Designing a nanobody against a LAGLIDADG homing endonuclease domain

The nanobody covers a largely helical surface of the target, a homing endonuclease LAGLIDADG domain-containing protein, where aliphatic and aromatic side chains lie beside acidic ones. All structures and binding effects here are model predictions, not experimental findings.

Target sequence: MFYKKGKKVISPNIKKYITPLALAIFIMDDGGWAKPGVRIATNNFKLEEVQLLAEILKRKYNLDCTVQKIATVGQYSLYIKGLAVPALQKLILPHFHTSMYYKLGL

Starting nanobody: QVQLVETGGGLVQPGGSLRLSCTASGFSLSIQLVTWYRQAPGKQRELVAVISPKRNLTNYTDSVRGRFTISRDNTKNMVYLQMNSLKPEDTAVYYCNVFLNDSWGQGTQVTVSS

Computed backbone of the complex, before any changes:
Amino acid sequence: MFYKKGKKVISPNIKKYITPLALAIFIMDDGGWAKPGVRIATNNFKLEEVQLLAEILKRKYNLDCTVQKIATVGQYSLYIKGLAVPALQKLILPHFHTSMYYKLGL
Amino acid sequence: QVQLVETGGGLVQPGGSLRLSCTASGFSLSIQLVTWYRQAPGKQRELVAVISPKRNLTNYTDSVRGRFTISRDNTKNMVYLQMNSLKPEDTAVYYCNVFLNDSWGQGTQVTVSS
Repeated sequence: MFYKKGKKVISPNIKKYITPLALAIFIMDDGGWAKPGVRIATNNFKLEEVQLLAEILKRKYNLDCTVQKIATVGQYSLYIKGLAVPALQKLILPHFHTSMYYKLGL
Repeated sequence: QVQLVETGGGLVQPGGSLRLSCTASGFSLSIQLVTWYRQAPGKQRELVAVISPKRNLTNYTDSVRGRFTISRDNTKNMVYLQMNSLKPEDTAVYYCNVFLNDSWGQGTQVTVSS
């Protein structure tokens, strides 16, 4: 069992519910273009939660991404690398509002 | 620790309406991506509707689009699913959950029967 630092044990079933639709909504709300990639503001998540999301994106969707510290201690962002952006676009654009395409570099 | 509670289910005739409520203890829904799911007997749990925390962006599975409305009331720490024009195929246990949470509530039963 991996130990989450806030007492929550992360279920293997979380991967099932990180769908393209959910990811699209999440990025439209909290994401943005950070040339050449896409950054998701994950300020409200613990490190292990951001690491889990990064692992799910890599394993389920083959989206190469990194967990990055931001200026506020104990807070992190998720950066989807530029080489993964075309695959990300294919995955989530069907669920994206056209007015927000700029968040994906479009 | 997140605990989710779903209420508002019941038995209704086809064409009827119900409003489901989702609340959480120990946790604010105002900062969370909240999703309603449903699980019919013998089927896998499926996404029904989603609402984002900052912009209140919504989306729906195709079978409920135009009939169901997800909404949020942050003053009450609640998320709702208004279900109109209910059909027998909407019969299921309905659950709410938040992004990255693996704990499920008991759900609330919706039964649509003539």

Residues are numbered sequentially along each chain, without an antibody numbering scheme. Each mutant is made from the running best and compared with it.

1. Q: What does Phe99Leu in the binder's CDR3 do? A: Predicted binding is about the same, so the starting design stays. Leucine keeps phenylalanine's contacts with target Ile18, Phe26 and Phe45 but misses Leu53, and binder Leu100 loses target Ile18. This hydrophobic patch apparently accepts a sizeable aliphatic side chain in place of a ring.

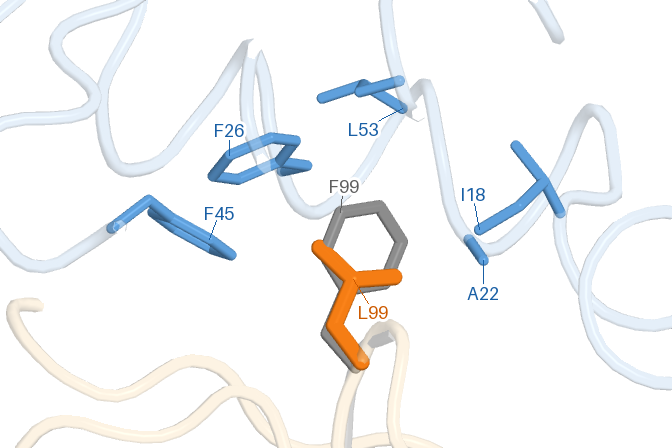
Phe99Leu near target Ile18, Phe26, Phe45 and Leu53, with the old side chain gray, the new one orange and target residues blue. Only one of the repeated predictions is pictured each time, with dashes for its possible hydrogen bonds; a bond that most other predictions lack is treated as absent in the text.

2. Q: How does Leu33His in CDR1 fare with Phe99Thr? A: The mutant is predicted to bind far worse and is dropped. It has no reliable modelled pose. Both original side chains touch target Phe26, so polar replacements plausibly weaken a shared hydrophobic contact, though neither edit can be blamed alone.

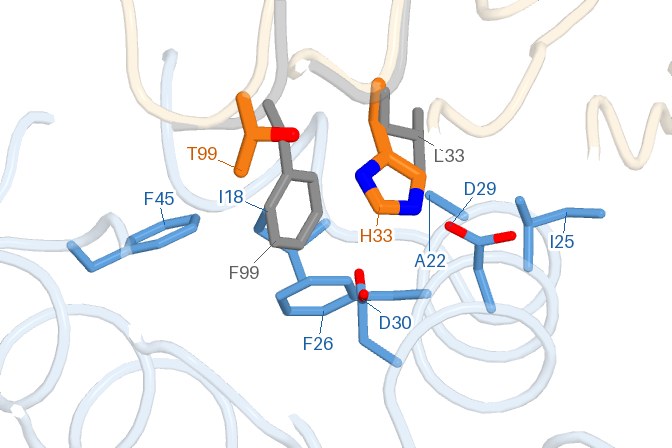
Leu33His and Phe99Thr near target Ile18, Ile25, Phe26 and Phe45.

3. Q: What follows from Pro53Gly and Leu57Ile in CDR2? A: Predicted affinity rises, and this mutant becomes the running best. Proline only grazes target Asp29, whereas glycine makes a backbone hydrogen bond to it, plausibly using the amide hydrogen that proline lacks. Isoleucine keeps leucine's contacts with target Met28 and Met100. The new bond may explain the gain, but the edits are not separated.

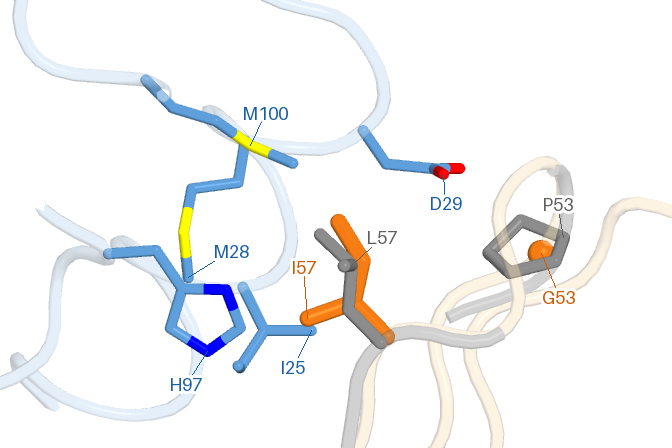
Pro53Gly and Leu57Ile near target Met28, Asp29 and Met100.

4. Q: What about Ile57His with Asn59Met, both in CDR2? A: This pair comes out far behind in the prediction and is discarded. Ile57 had rested against target Met28 and Met100, and Asn59 against Leu21 and Ile25, but the mutant cannot be placed with confidence. A polar ring may suit the methionines poorly, although Met59 could also contribute.

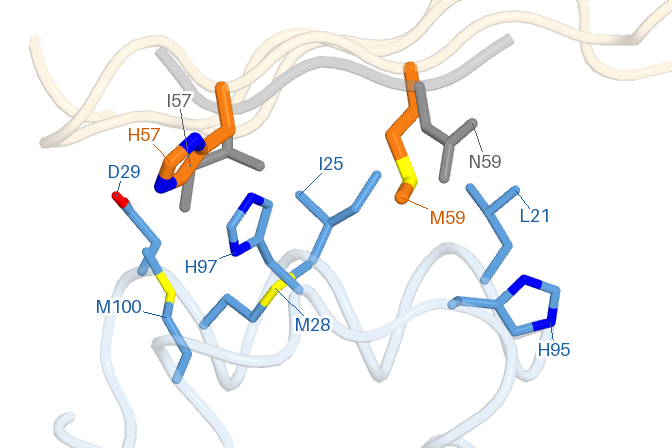
Ile57His and Asn59Met near target Leu21, Ile25, Met28 and Met100.

5. Q: How do the CDR2 edits Ser52Arg and Ile57Thr perform? A: They are expected to hurt greatly, and neither is kept. No dependable pose emerges. The small Ser52 hydrogen-bonds to target Asp29, where arginine may lack room despite its complementary charge. Threonine also offers the target's methionines less hydrophobic surface than isoleucine does.

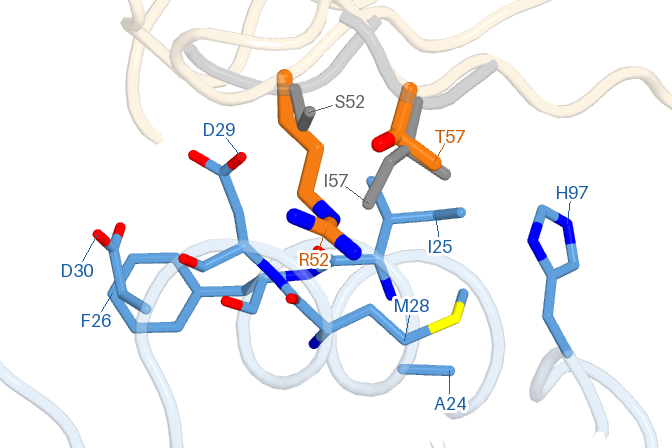
Ser52Arg and Ile57Thr, overlaid on the earlier design's pose, near target Ile25, Met28 and Asp29.

6. Q: What happens with Ile31Thr and Leu33Trp in CDR1? A: Predicted binding is much weaker, leaving the running best unchanged. Ile31 had touched target Asn44, and Leu33 had lain against Ile25 and Phe26; the mutant's placement is uncertain. Tryptophan may be too bulky for leucine's place, though this pair alone cannot show that.

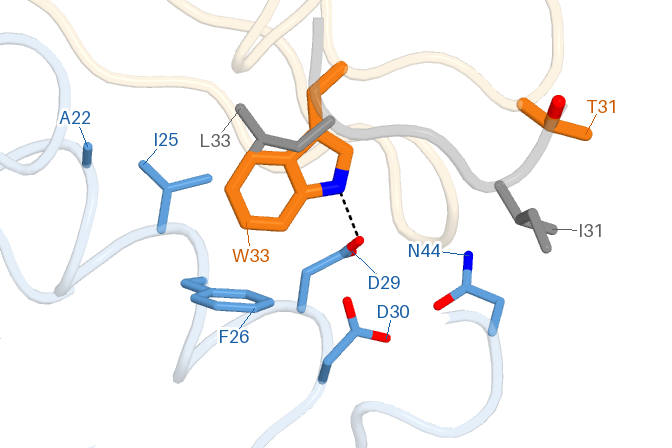
Ile31Thr and Leu33Trp near target Ile25, Phe26 and Asn44.

7. Q: And Ile31Thr with its neighbour Gln32Arg? A: The mutant is predicted to bind better, and both edits carry forward. Gln32 has no consistent target contact, but arginine lies against target Phe45 and forms a salt bridge with Glu49. Thr31 only brushes target Asn44. Nearby contacts shift too, with binder Phe99 trading target Phe45 for Ala22. Arginine is the likelier source of the gain, and the tolerance of Thr31 here points to tryptophan as the previous mutant's problem.

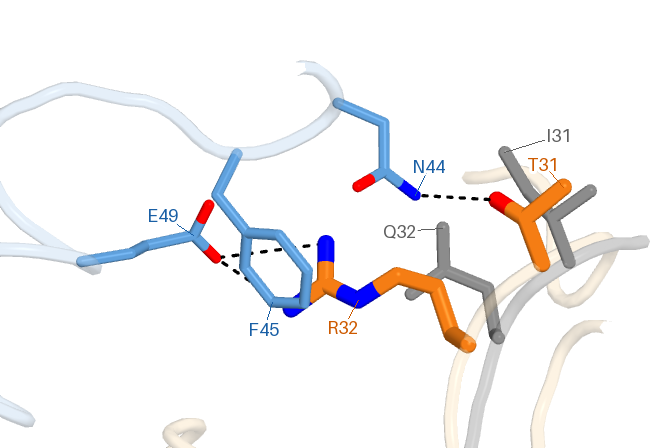
Ile31Thr and Gln32Arg near target Asn44, Phe45 and Glu49.

8. Q: What is the effect of Gly53Arg in CDR2? A: It comes out ahead in the prediction and joins the running best. Arginine retains glycine's backbone hydrogen bond to target Asp29 and adds a salt bridge with Asp30. That charge pairing probably accounts for the gain, although other contacts rearrange, including the return of binder Phe99 to target Phe45.

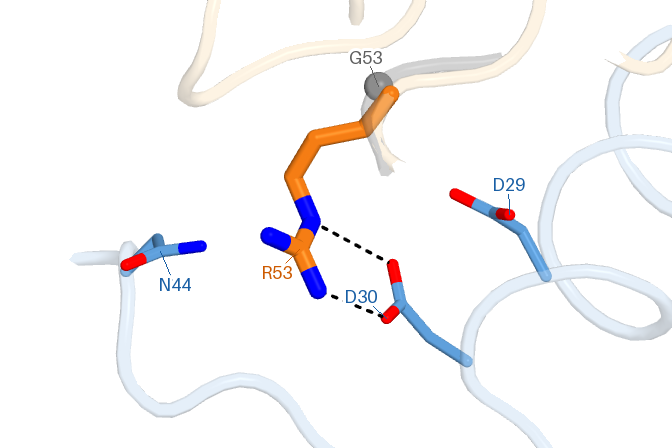
Gly53Arg near target Asp29, Asp30 and Asn44.

9. Q: How does Arg32Asn combine with Ser52Arg? A: Predicted affinity falls sharply, and the pair is set aside. The model finds no trustworthy arrangement. Asparagine cannot reproduce Arg32's salt bridge with target Glu49, and Arg52 again replaces the serine that bonds to target Asp29. Either edit could be responsible.

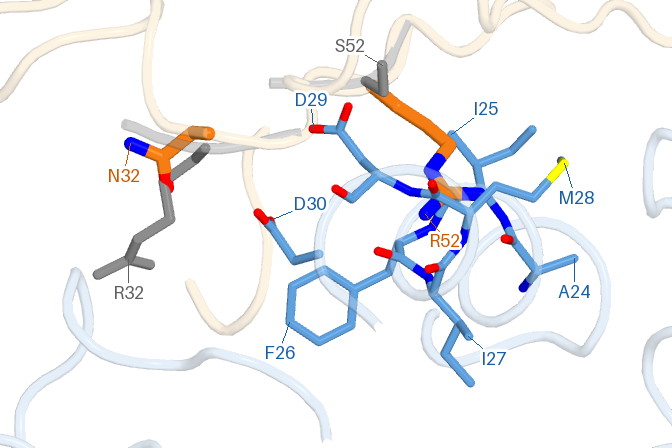
Arg32Asn and Ser52Arg, overlaid on the earlier design's pose, near target Ile25, Phe26, Asp29 and Asp30.

10. Q: What do Lys54Asn in CDR2 and Phe99Val in CDR3 bring? A: The mutant is predicted to bind much worse and is not retained. Asparagine keeps a backbone hydrogen bond to target Asp29 but loses lysine's other contacts there and its salt bridge with Asp30. Valine touches target Phe45 but no longer Ile18, Phe26 or Leu53. Lost charge and a poorly filled hydrophobic patch may both matter.

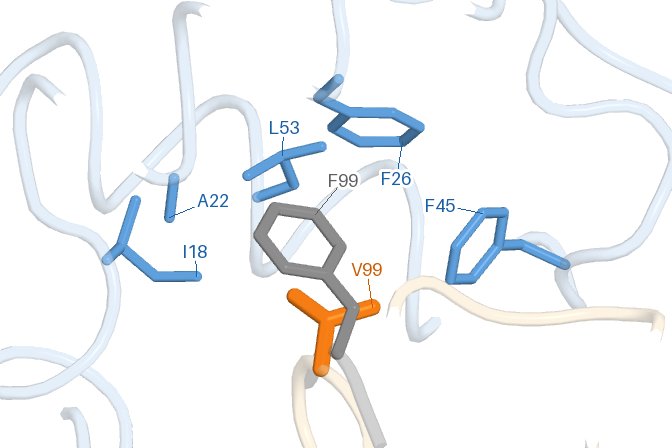
Phe99Val near target Ile18, Phe26, Phe45 and Leu53.

11. Q: What does Arg32Lys do on its own? A: Predicted binding is far weaker, so arginine stays. Lysine holds no lasting contact with the target, giving up both Phe45 and Glu49, and binder Thr31 loses target Asn44. Positive charge alone seems insufficient: arginine's longer reach and flat guanidinium group may let it meet the ring and the carboxylate together.

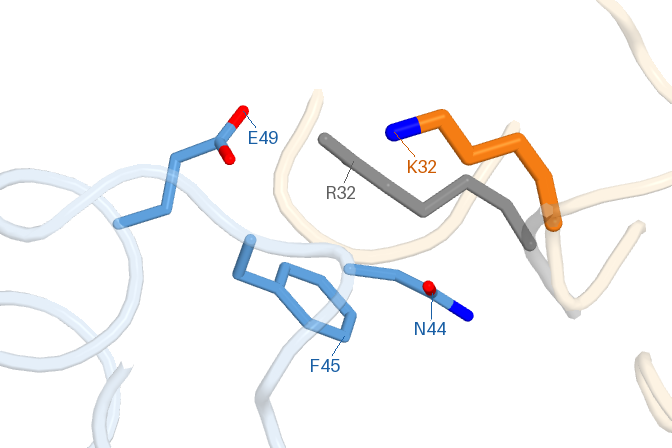
Arg32Lys near target Asn44, Phe45 and Glu49.

12. Q: How do Asn59Ser in CDR2 and Asp102Tyr in CDR3 fare? A: The prediction is essentially level, and the running best stands. Serine touches target Leu21 as asparagine did, and tyrosine touches target Ile14 as aspartate did. Neither finds a new partner, which suggests some freedom at these positions.

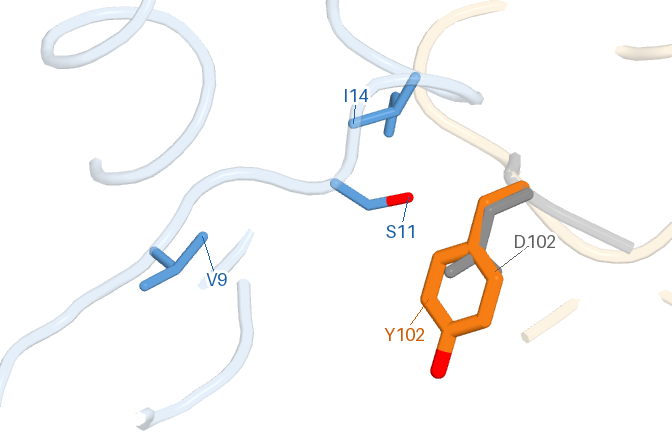
Asp102Tyr near target Val9, Ser11 and Ile14.

13. Q: What comes of Ser52Gly with Asn59Arg? A: Predicted affinity hardly moves, and neither edit is adopted. Glycine gives up serine's hydrogen bond to target Asp29, and binder Lys54 loses its salt bridge with target Asp30. Arg59 keeps target Leu21, adds Ile25 and hydrogen-bonds to the backbone of His95. These gains and losses may cancel.

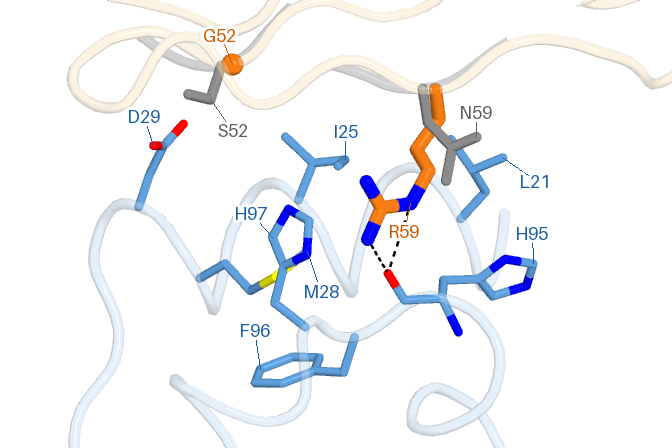
Ser52Gly and Asn59Arg near target Leu21, Ile25, Asp29 and His95.

14. Q: What is the result of Ile57Asn alone? A: It is expected to hurt, so isoleucine remains. Where isoleucine nestles against target Met28 and Met100, asparagine only skims His97 and Met100. Binder Ser52 also loses its hold on target Asp29, suggesting that hydrophobic contact at position 57 steadies the loop.

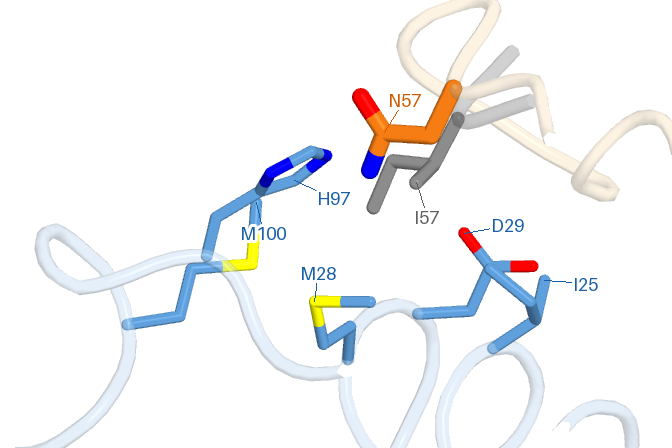
Ile57Asn near target Met28, Asp29, His97 and Met100.

15. Q: What does Arg55Asn in CDR2 change? A: Predicted binding is much the same, and the edit is not carried forward. Arginine hydrogen-bonds to the backbone of target Met28 and Asp29 but sits near the like charge of Lys103. Asparagine loses the Met28 bond and avoids that charge, while bonding to Asp29 through both backbone and side chain. The trade appears roughly even.

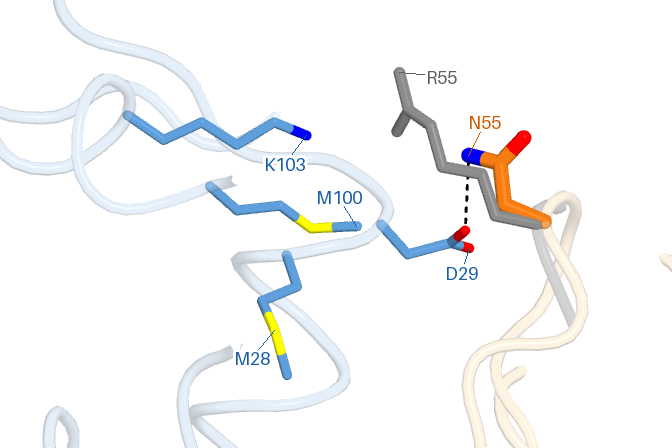
Arg55Asn near target Met28, Asp29 and Lys103.

16. Q: How does Ile57Ser compare? A: It comes out behind in the prediction and is dropped. Serine loses isoleucine's contacts with both target methionines and only grazes His97. Binder Ser52 and Arg55 also lose hydrogen bonds to target Asp29. As with asparagine, a polar side chain here seems to loosen CDR2.

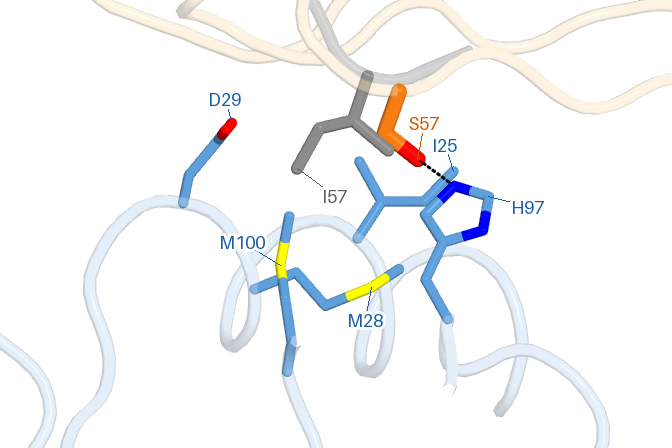
Ile57Ser near target Met28, Asp29, His97 and Met100.

The overall best is mutant 8, which differs from the start by Ile31Thr, Gln32Arg, Pro53Arg and Leu57Ile. It is predicted to bind far better than the starting nanobody, and its interface is modelled with confidence.

Final nanobody: QVQLVETGGGLVQPGGSLRLSCTASGFSLSTRLVTWYRQAPGKQRELVAVISRKRNITNYTDSVRGRFTISRDNTKNMVYLQMNSLKPEDTAVYYCNVFLNDSWGQGTQVTVSS

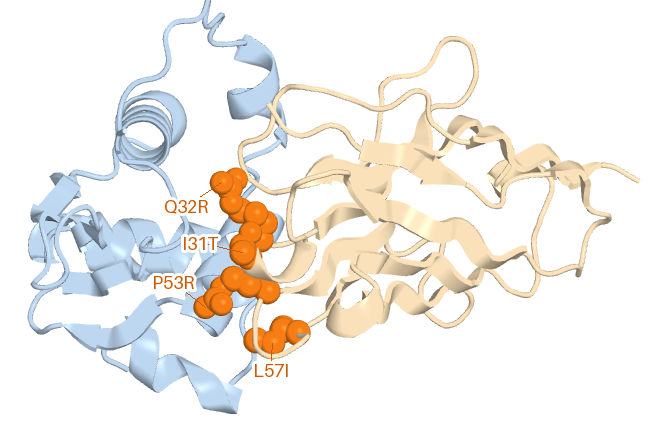
The whole final complex, with the target pale blue, the binder pale orange and side chains that differ from the start as orange spheres.

For this target, the predictions favor hydrophobic contacts flanked by well-placed positive charges. Binder position 32 needs arginine, against target Phe45 and Glu49. Arg53 and Lys54 pair with target Asp30, while the backbone of binder residues 53 to 55 hydrogen-bonds to target Asp29. Position 57 prefers isoleucine or leucine against target Met28 and Met100. Position 99 suits phenylalanine or leucine against target Ile18, Phe26 and Phe45, supported by binder Leu33 and Leu100. The framework's Tyr37 and Trp104 cover target Tyr17, though neither is varied. Binder positions 55, 59 and 102 appear more tolerant.

The predictions argue against lysine at binder position 32 and polar residues at 57, and favor a backbone hydrogen-bond donor over proline at 53. With less certainty, because these edits come only in pairs, they also discourage arginine at 52, histidine or tryptophan at 33, asparagine at 54, and valine or threonine at 99.